# Fitting antibody loops to a STAS/SEC14 domain

A surface that mixes carboxylates with hydrophobic side chains poses a chemical problem: a binder must cover the nonpolar groups without burying unpaired charges. This site, on a STAS/SEC14 domain-containing protein from Flavobacteriaceae, spread such a mixture across a strand, a helix and adjoining loops.

Target sequence: MRDKLTFEFGEVSIFENYIIVVMNEGIIVEPKYNDDLIEMRDTYFYDRPFGYISHRKNSYSVDPKIYFETSKIFNLVAFAIVSVNEINIDNSNLEQKFLKQPIKKFTSLPEAVEWIESLV

Starting antibody Fv: VH: EVQLVQSGAEVKKPGASVKVSCKASGYLITYSTIHWVRQAPGQGLEWIGGINIYERKTYYRRKFQGRVTMTADTSTSTVYMELSSLRSEDTAVYYCARWPKKFRSLKDQKDYWGQGTLVTVSS VL: DVQVTQSPSSLSASVGDRVTITCRSSQSLLDDKGRNYLSWYLHKPGKAPQLLIYDASRRESGVPDRFSGSGSGTDFTLTISSLQPEDFATYYCLQDNIDSATFGQGTKVEIK

Predicted complex (target, then binder):
Amino acid sequence: MRDKLTFEFGEVSIFENYIIVVMNEGIIVEPKYNDDLIEMRDTYFYDRPFGYISHRKNSYSVDPKIYFETSKIFNLVAFAIVSVNEINIDNSNLEQKFLKQPIKKFTSLPEAVEWIESLV
Amino acid sequence: EVQLVQSGAEVKKPGASVKVSCKASGYLITYSTIHWVRQAPGQGLEWIGGINIYERKTYYRRKFQGRVTMTADTSTSTVYMELSSLRSEDTAVYYCARWPKKFRSLKDQKDYWGQGTLVTVSS
Amino acid sequence: DVQVTQSPSSLSASVGDRVTITCRSSQSLLDDKGRNYLSWYLHKPGKAPQLLIYDASRRESGVPDRFSGSGSGTDFTLTISSLQPEDFATYYCLQDNIDSATFGQGTKVEIK
């Protein structure tokens, strides 16, 4: 683990080729938080490929406008969604509709990491 | 929690070298620049330089180039600052530090400072 | 190199006084996202420097609200609205960019 950041929206763990994001309970994920994702790219990854792992431990909501801006991050190459509960893995997720990058769902964090690392 | 713990006070003669260590406890000190700052008696704070461990880059203030070397041992999470050709005016308290990151939504913009290391250069 | 000049170099004040310290940079510290790479520190003998203000105007967690920062670009101000006994110290501004940093000369705030 290269770094760990505590944001108002949740915690982000920074690794060599990916980040793990755990959103806080009850947060509303707003488009302004994409500014911090872009800053993470500029600080930790620059132009290198990296992956995003959503570790869904908590319940939260998303303003769908964020996905349009997230999809434009040129070196963000894959999304993994990790939940131990299949109910939290939504087959109609807006992420799948708006993101151009590969998305895959997992019940195991180590498996998500292996998949992300195969693509970077 | 992150702490920066420095090596103990040193007394050196002019012309010698000193090597000060700065160990991070907690999780890794991985790629934020670790800065070195000193304060001589009756003087202000003076930035010496910094090292980014992950990028393997060092940054030295021009005044110190040629006399300062910063290194790291990632296995022990320790950064070192070595100052050579010591003079009496190098007598100071030396600090290592990690400064706040520039993220919009960070909950707390926390910096970390070591406790300081007194280096005394006397005949 | 970015030069940073503080004013005054020292001042004498009483408890309860309003104190103003200025910091001037030779280059703009404002980026195109509206952030200013300027911080204010408090330093007492025998202790590590303590961060007060970052991004020119944002107070660090746990710092009393009597401390405030203002300014943008090249001109910055630290204000202490009502000086307390623990506030007698030396204050520094710091510019911090990717590969260098510069402290101001410091402002010593002394009891009158």
């Amino acid at each position: 683990m290269r770094d760990k950041l505590t944001f108002e929206f949740g915690e982000v763990s920074i690794f060599e080729n990916y980040i793990i994001v755990v959103m806080n309970e009850g947060i509303i994920v707003e488009p302004k938080y994409n500014d911090d994702l872009i800053e993470m790219r500029d600080t930790y990854f620059y132009d290198r490929p990296f992956g995003y792992i959503s570790h869904r431990k908590n319940s939260y909501s998303v303003d769908p406008k964020i996905y349009f801006e997230t999809s434009k991050i040129f070196n963000l190459v894959a999304f993994a969604i990790v939940s131990v509960n299949e109910i939290n893995i939504d087959n109609s997720n807006l992420e799948q509709k708006f993101l151009k990058q590969p998305i895959k769902k997992f019940t195991s964090l180590p498996e998500a990491v292996e998949w992300i690392e195969s693509l970077v | 929690e992150v702490q920066l713990v420095q090596s103990g006070a040193e007394v050196k003669k002019p012309g010698a070298s000193v090597k000060v260590s700065c160990k991070a406890s907690g999780y890794l000190i991985t790629y934020s620049t670790i800065h070195w700052v000193r304060q001589a008696p009756g003087q202000g704070l003076e930035w010496i330089g910094g090292i980014n461990i992950y990028e393997r880059k060092t940054y030295y203030r021009r005044k110190f180039q040629g006399r300062v070397t910063m290194t790291a041992d990632t296995s022990t999470s320790t950064v070192y600052m070595e100052l050579s050709s010591l003079r009496s005016e190098d007598t100071a308290v030396y600090y290592c530090a990690r400064w706040p990151k520039k993220f919009r939504s960070l909950k707390d913009q926390k910096d970390y400072w070591g406790q300081g290391t007194l280096v005394t250069v006397s005949s | 190199d970015v030069q940073v000049t503080q004013s005054p170099s020292s001042l004498s004040a009483s408890v309860g006084d309003r104190v103003t310290i200025t910091c001037r940079s030779s280059q703009s510290l404002l980026d195109d996202k509206g952030r200013n790479y300027l911080s204010w520190y408090l330093h007492k003998p025998g202790k590590a420097p303590q961060l007060l203000i970052y991004d020119a105007s944002r107070r660090e967690s746990g710092v009393p609200d009597r401390f405030s920062g203002s300014g943008s670009g090249t001109d910055f101000t630290l204000t202490i609205s009502s000086l307390q006994p623990e506030d007698f110290a030396t204050y520094y501004c710091l510019q911090d960019n990717i590969d260098s940093a510069t402290f101001g000369q410091g402002t010593k705030v002394e009891i009158k």

All structures and outcomes were computed predictions, and none was confirmed by experiment. Numbering is sequential along each chain and follows no antibody convention.

Initially, heavy Phe103 and Leu106 in CDR-H3 lay against target Leu5 and Phe7, while heavy Ser105 and Lys107 formed backbone hydrogen bonds with target Glu8 and Thr6. Light Lys33 and Arg35 paired with target Glu39. Each variant was compared with the baseline, the best design up to that point.

## Heavy p.Leu28Trp, p.Tyr31Val and p.Phe103Lys

This variant showed poorer predicted binding and could not be placed reliably. Heavy Leu28 had lacked steady contacts, Tyr31 had rested on target Arg2 and Tyr44, and heavy Phe103 had covered target Leu5, Phe7 and Met40. A charge on that hydrophobic patch was a plausible, though unisolated, cause.

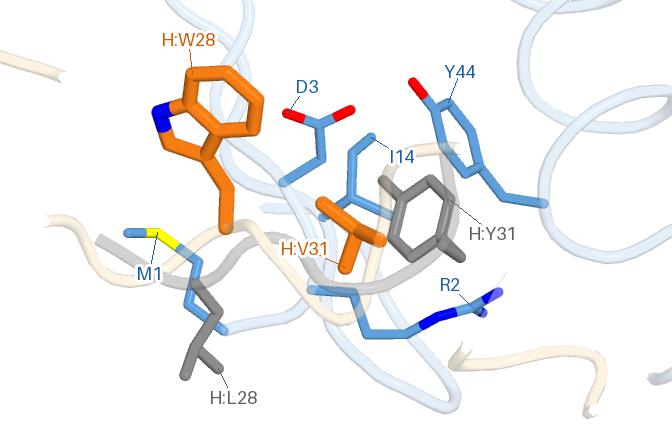
Heavy p.Tyr31Val and p.Leu28Trp are overlaid on the baseline pose near target Arg2 and Tyr44, with old side chains gray, new ones orange and target residues blue. Only one of the repeated predictions is pictured each time, with dashes for its possible hydrogen bonds; some don't hold up in repeat predictions, and the text doesn't count them.

## Heavy p.Lys102Ala, p.Phe103Tyr and p.Asp108Arg

Modelled binding after these substitutions was reduced, and no dependable pose emerged. Heavy Lys102 and Asp108 had only grazed target Glu39 and Thr6. Burying a hydroxyl at heavy position 103 may have been costly, but so may rearranging the loop's charges.

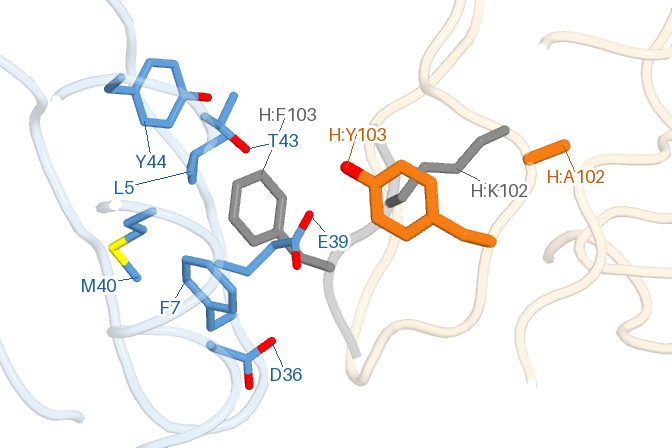
Heavy p.Phe103Tyr and p.Lys102Ala are overlaid on the baseline pose near target Phe7, Glu39 and Met40.

## Heavy p.Tyr31Phe and p.Glu55Lys

These substitutions enhanced predicted affinity and were carried forward. Heavy Phe31 kept the packing on target Arg2 and Tyr44. Heavy Lys55 brushed target Asp42, whereas the glutamate had lacked a steady partner, so charge complementarity may have helped. Heavy Tyr54 also shifted from target Arg2 to Tyr44.

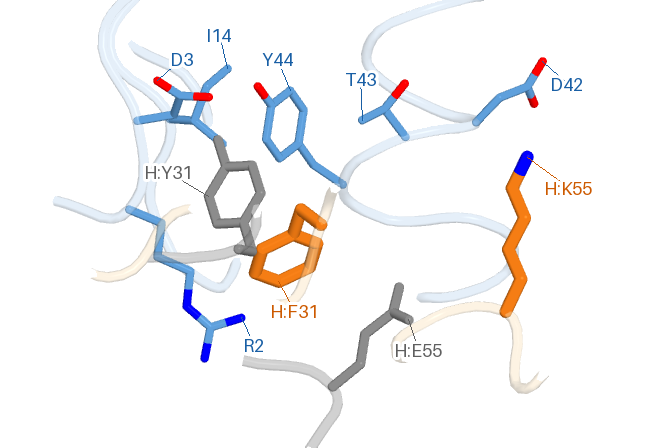
Heavy p.Tyr31Phe and p.Glu55Lys appear with target Arg2, Asp42 and Tyr44.

## Heavy p.Tyr54Trp

Computed affinity after this substitution stood below that of the baseline. Tyrosine had hydrogen-bonded to target Arg48 and the backbone of Tyr44 and Phe45. Tryptophan merely packed against target Phe45 and Tyr46, so its bulky ring apparently compensated poorly for the lost bonds.

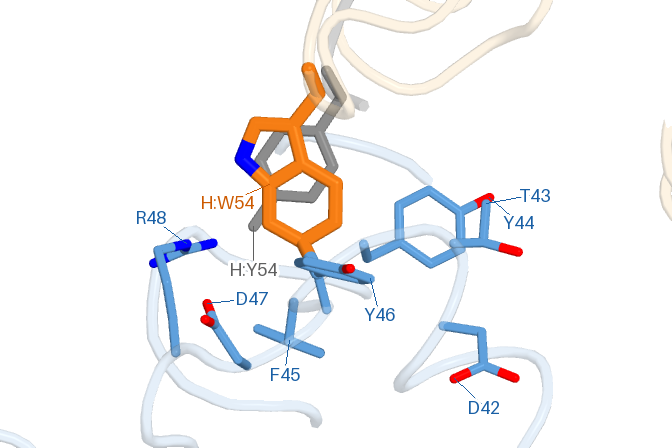
Heavy p.Tyr54Trp appears with target Tyr44, Phe45, Tyr46 and Arg48.

## Heavy p.Ser105Arg and p.Leu106Val

This variant was predicted to bind far more weakly than the baseline, with no reliable placement. Serine had bonded to target Glu8 and Asp36, and leucine had covered Leu5 and Phe7. Arginine may have been repelled by target Lys32, or valine may have been too short.

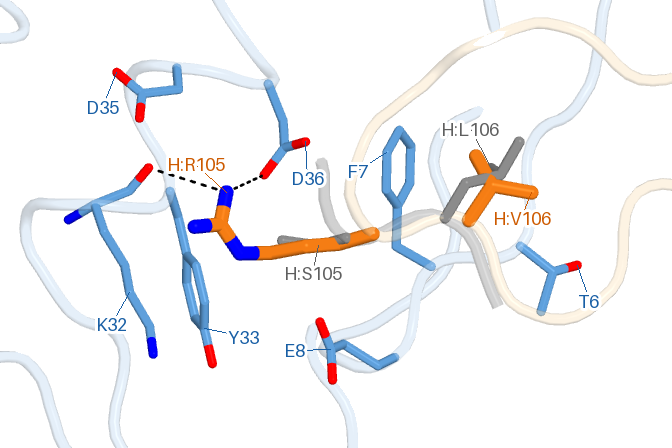
Heavy p.Ser105Arg and p.Leu106Val appear with target Phe7, Glu8, Lys32 and Asp36.

## Heavy p.Ser105Asn

The variant showed essentially unchanged predicted binding, and serine stayed. Asparagine preserved the hydrogen bonds to target Glu8 and Asp36 and added packing against both, without evident benefit.

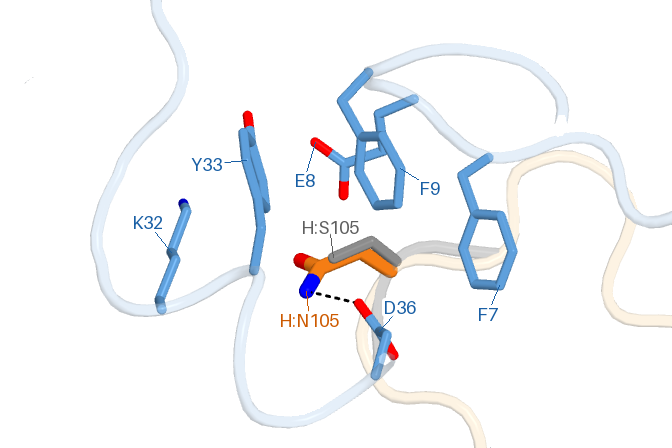
Heavy p.Ser105Asn appears with target Glu8, Tyr33 and Asp36.

## Heavy p.Tyr27Arg

Modelled binding after this substitution was sharply reduced, and the pose became uncertain. Tyrosine had only skimmed target Arg2, so its contacts did not explain the loss. Charge repulsion or a disturbed CDR-H1 shape were possibilities.

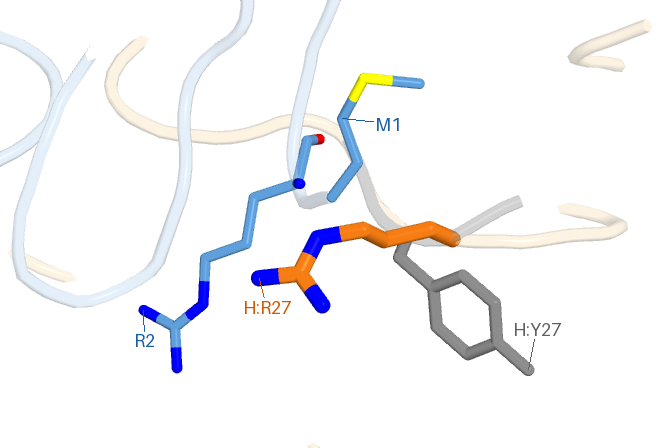
Heavy p.Tyr27Arg is overlaid on the baseline pose near target Met1 and Arg2.

## Heavy p.Leu28Lys, p.Tyr54Glu and p.Asp108Ile

These substitutions greatly reduced predicted affinity and left no trustworthy pose. Lysine put a positive charge where leucine had met target Arg2, while glutamate removed the ring lying against target Tyr44. Either could have hurt, as could replacing heavy Asp108, despite its marginal contact with target Thr6.

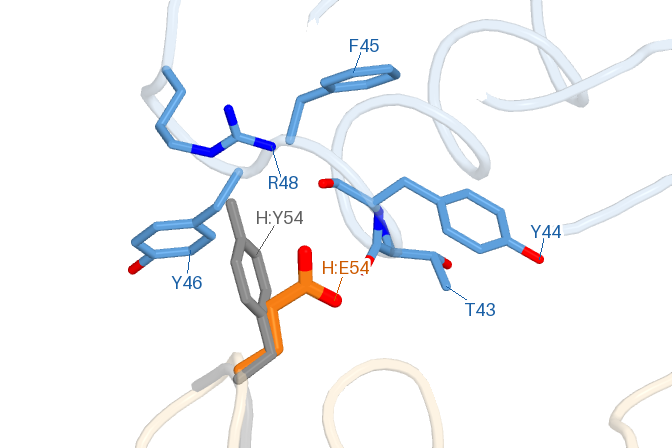
Heavy p.Tyr54Glu is overlaid on the baseline pose near target Tyr44, Phe45 and Arg48.

## Heavy p.Leu28His, p.Tyr54Phe and p.Leu106Phe

Computed affinity stood far below that of the baseline, and the new contacts could not be assigned. Heavy position 54 lost its hydrogen-bonding hydroxyl, position 28 lost the leucine touching target Arg2, and a ring at heavy position 106 may have crowded target Leu5 and Phe7. These effects were inseparable.

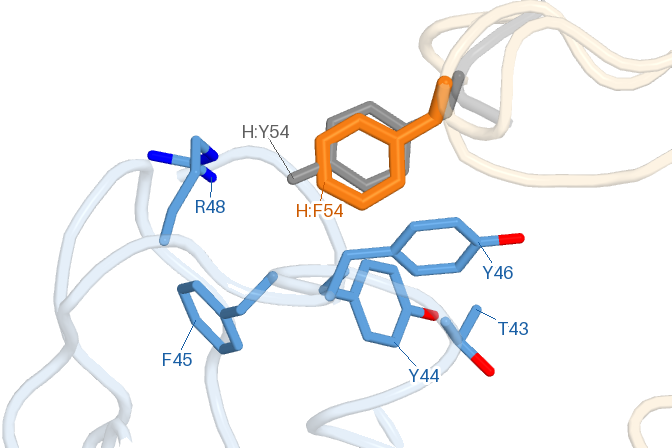
Heavy p.Tyr54Phe appears with target Tyr44, Phe45 and Arg48.

## Heavy p.Lys101Tyr

This variant was predicted to bind far more tightly than the baseline, and replaced it. Lysine had scarcely reached target Asp3, Thr43 and Tyr44. Tyrosine hydrogen-bonded to Asp3 and Tyr44 and lay against Leu5. A ring with a polar tip probably suited this boundary between hydrophobic and polar surface.

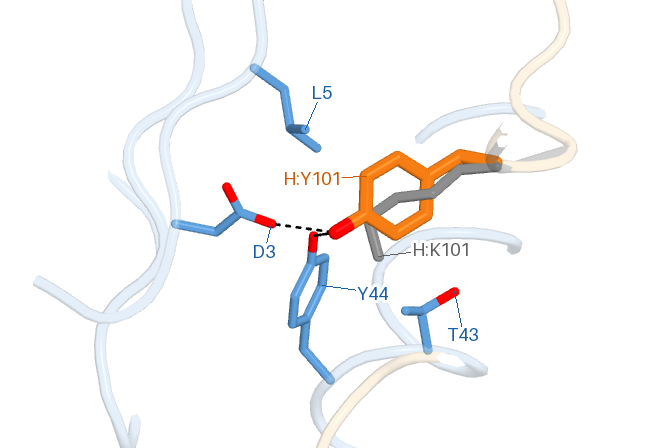
Heavy p.Lys101Tyr appears with target Asp3, Leu5, Thr43 and Tyr44.

## Heavy p.Ser105His

The variant showed about the same predicted binding and was not retained. Histidine kept the bonds to target Glu8 and Asp36 while exchanging packing on Phe9 for Lys32 and Asp36, apparently an even trade.

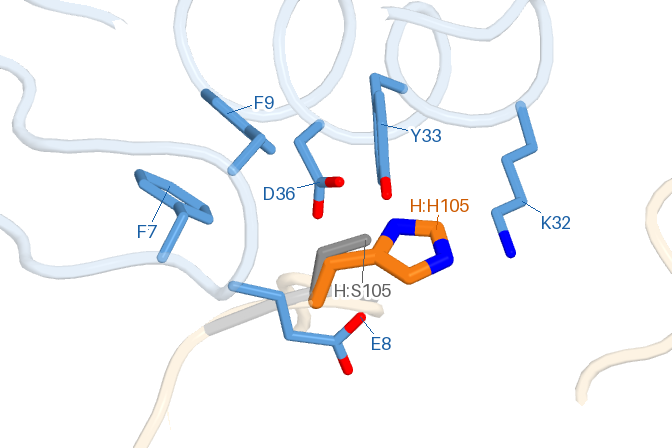
Heavy p.Ser105His appears with target Glu8, Phe9, Lys32 and Asp36.

## Heavy p.Phe31Tyr, p.Tyr54Leu and p.Ser105Trp

Modelled binding after these substitutions improved, and all three entered the baseline. The restored heavy Tyr31 hydrogen-bonded to target Arg2. Heavy Leu54 gave up tyrosine's hydrogen bonds but nestled against target Tyr44, Phe45 and Tyr46. Heavy Trp105 retained the backbone bonds and spread over target Phe9, Lys32, Tyr33 and Asp36.

Elsewhere, heavy Lys55 gained a salt bridge to target Asp42, while heavy Tyr101 and Arg104 lost polar links to target Asp3 and Asp35. Broader packing may have outweighed the losses, but no single substitution could be credited.

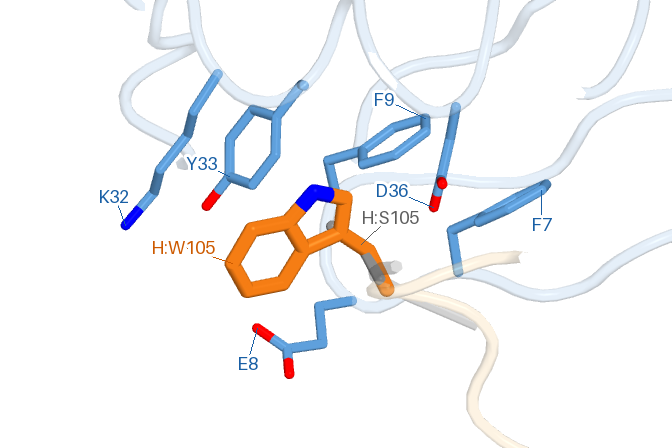
Heavy p.Ser105Trp appears with target Phe9, Lys32, Tyr33 and Asp36.

## Heavy p.Trp105Ile

This substitution greatly reduced predicted affinity and gave no dependable pose. Losing tryptophan's broad packing seemed an insufficient explanation, since the small serine had been tolerated. Isoleucine branches at its beta carbon, which may have hindered the backbone bonds to target Glu8 and Asp36.

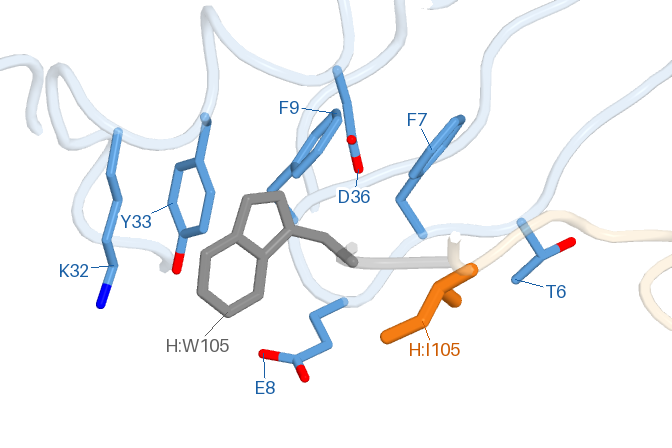
Heavy p.Trp105Ile is overlaid on the baseline pose near target Glu8, Tyr33 and Asp36.

## Heavy p.Leu28Asp and p.Trp105His

Computed affinity stood roughly level with that of the baseline, which was kept. Heavy Asp28 replaced packing against target Arg2 with a salt bridge, and histidine added a hydrogen bond to target Asp36 but left Phe9. Heavy Arg104 regained its bridge to target Asp35 as light Arg35 lost its own to target Glu39. Gains and losses seemingly cancelled.

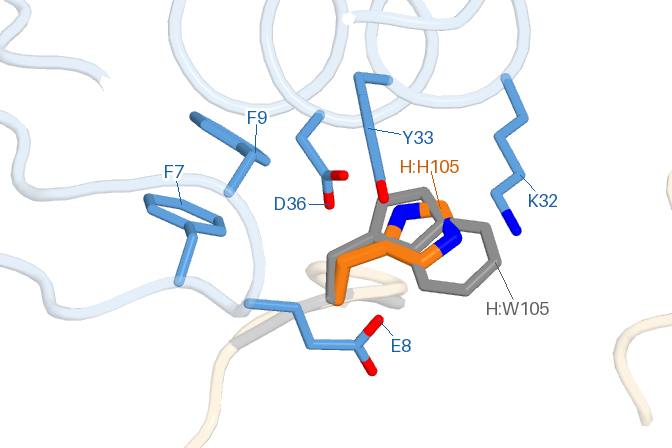
Heavy p.Trp105His appears with target Glu8, Phe9 and Asp36.

## Heavy p.Leu54Tyr and p.Phe103Leu

This variant was predicted to bind more weakly than the baseline. Heavy Tyr54 and Tyr101 recovered their hydrogen bonds, but heavy Leu103 no longer reached target Leu5. Incomplete coverage of the hydrophobic patch was a reasonable inference, although the change at heavy position 54 may have contributed.

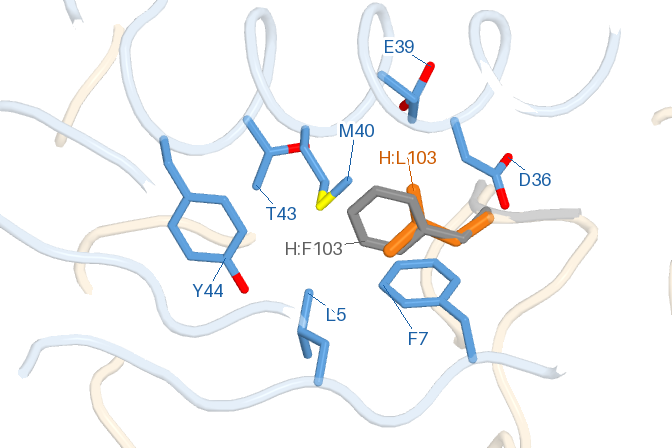
Heavy p.Phe103Leu appears with target Leu5, Phe7 and Met40.

## Heavy p.Leu106Gly

The variant showed far poorer predicted binding and could not be positioned with confidence. Leucine had lain along target Leu5, Thr6 and Phe7. Glycine removed that side chain and probably loosened the loop between its backbone anchors.

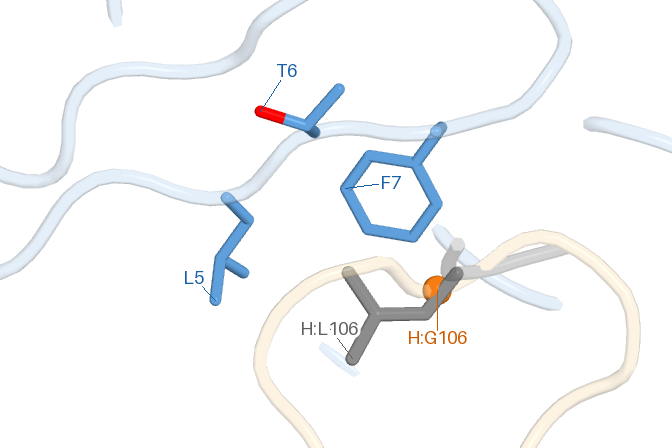
Heavy p.Leu106Gly is overlaid on the baseline pose near target Leu5, Thr6 and Phe7.

## Heavy p.Tyr54Leu, p.Glu55Lys, p.Lys101Tyr and p.Ser105Trp together

The best design carried these four net substitutions. Its interface was confidently modelled, and its predicted binding was far better than that of the start.

Its sequence: VH: EVQLVQSGAEVKKPGASVKVSCKASGYLITYSTIHWVRQAPGQGLEWIGGINILKRKTYYRRKFQGRVTMTADTSTSTVYMELSSLRSEDTAVYYCARWPYKFRWLKDQKDYWGQGTLVTVSS VL: DVQVTQSPSSLSASVGDRVTITCRSSQSLLDDKGRNYLSWYLHKPGKAPQLLIYDASRRESGVPDRFSGSGSGTDFTLTISSLQPEDFATYYCLQDNIDSATFGQGTKVEIK

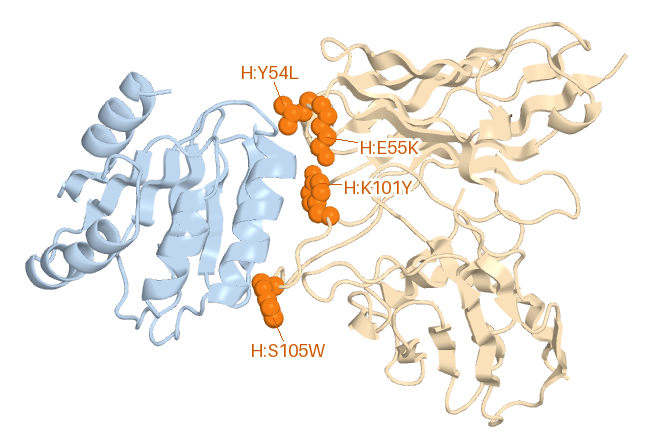
The whole complex is shown with the target pale blue, the binder pale orange and side chains differing from the start as orange spheres.

Against this target, the predictions favored an interface carried by CDR-H3: heavy Phe103 and Leu106 over target Leu5 and Phe7, flanked by backbone bonds from heavy positions 105 and 107. Tyrosine at heavy position 101 gave the clearest single gain, although its hydrogen bonds did not persist in the best design. Heavy position 105 accepted serine, asparagine, histidine or tryptophan.

Around this core, the favored designs had an aromatic ring at heavy position 31, leucine or tyrosine at 54, and positive charges facing the target's acidic helix from heavy Lys55 and light Lys33 and Arg35. In the heavy chain, the predictions disfavored arginine at 27, tryptophan at 54, isoleucine at 105 and glycine at 106. They also disfavored every variant that replaced Phe103, though each carried other substitutions.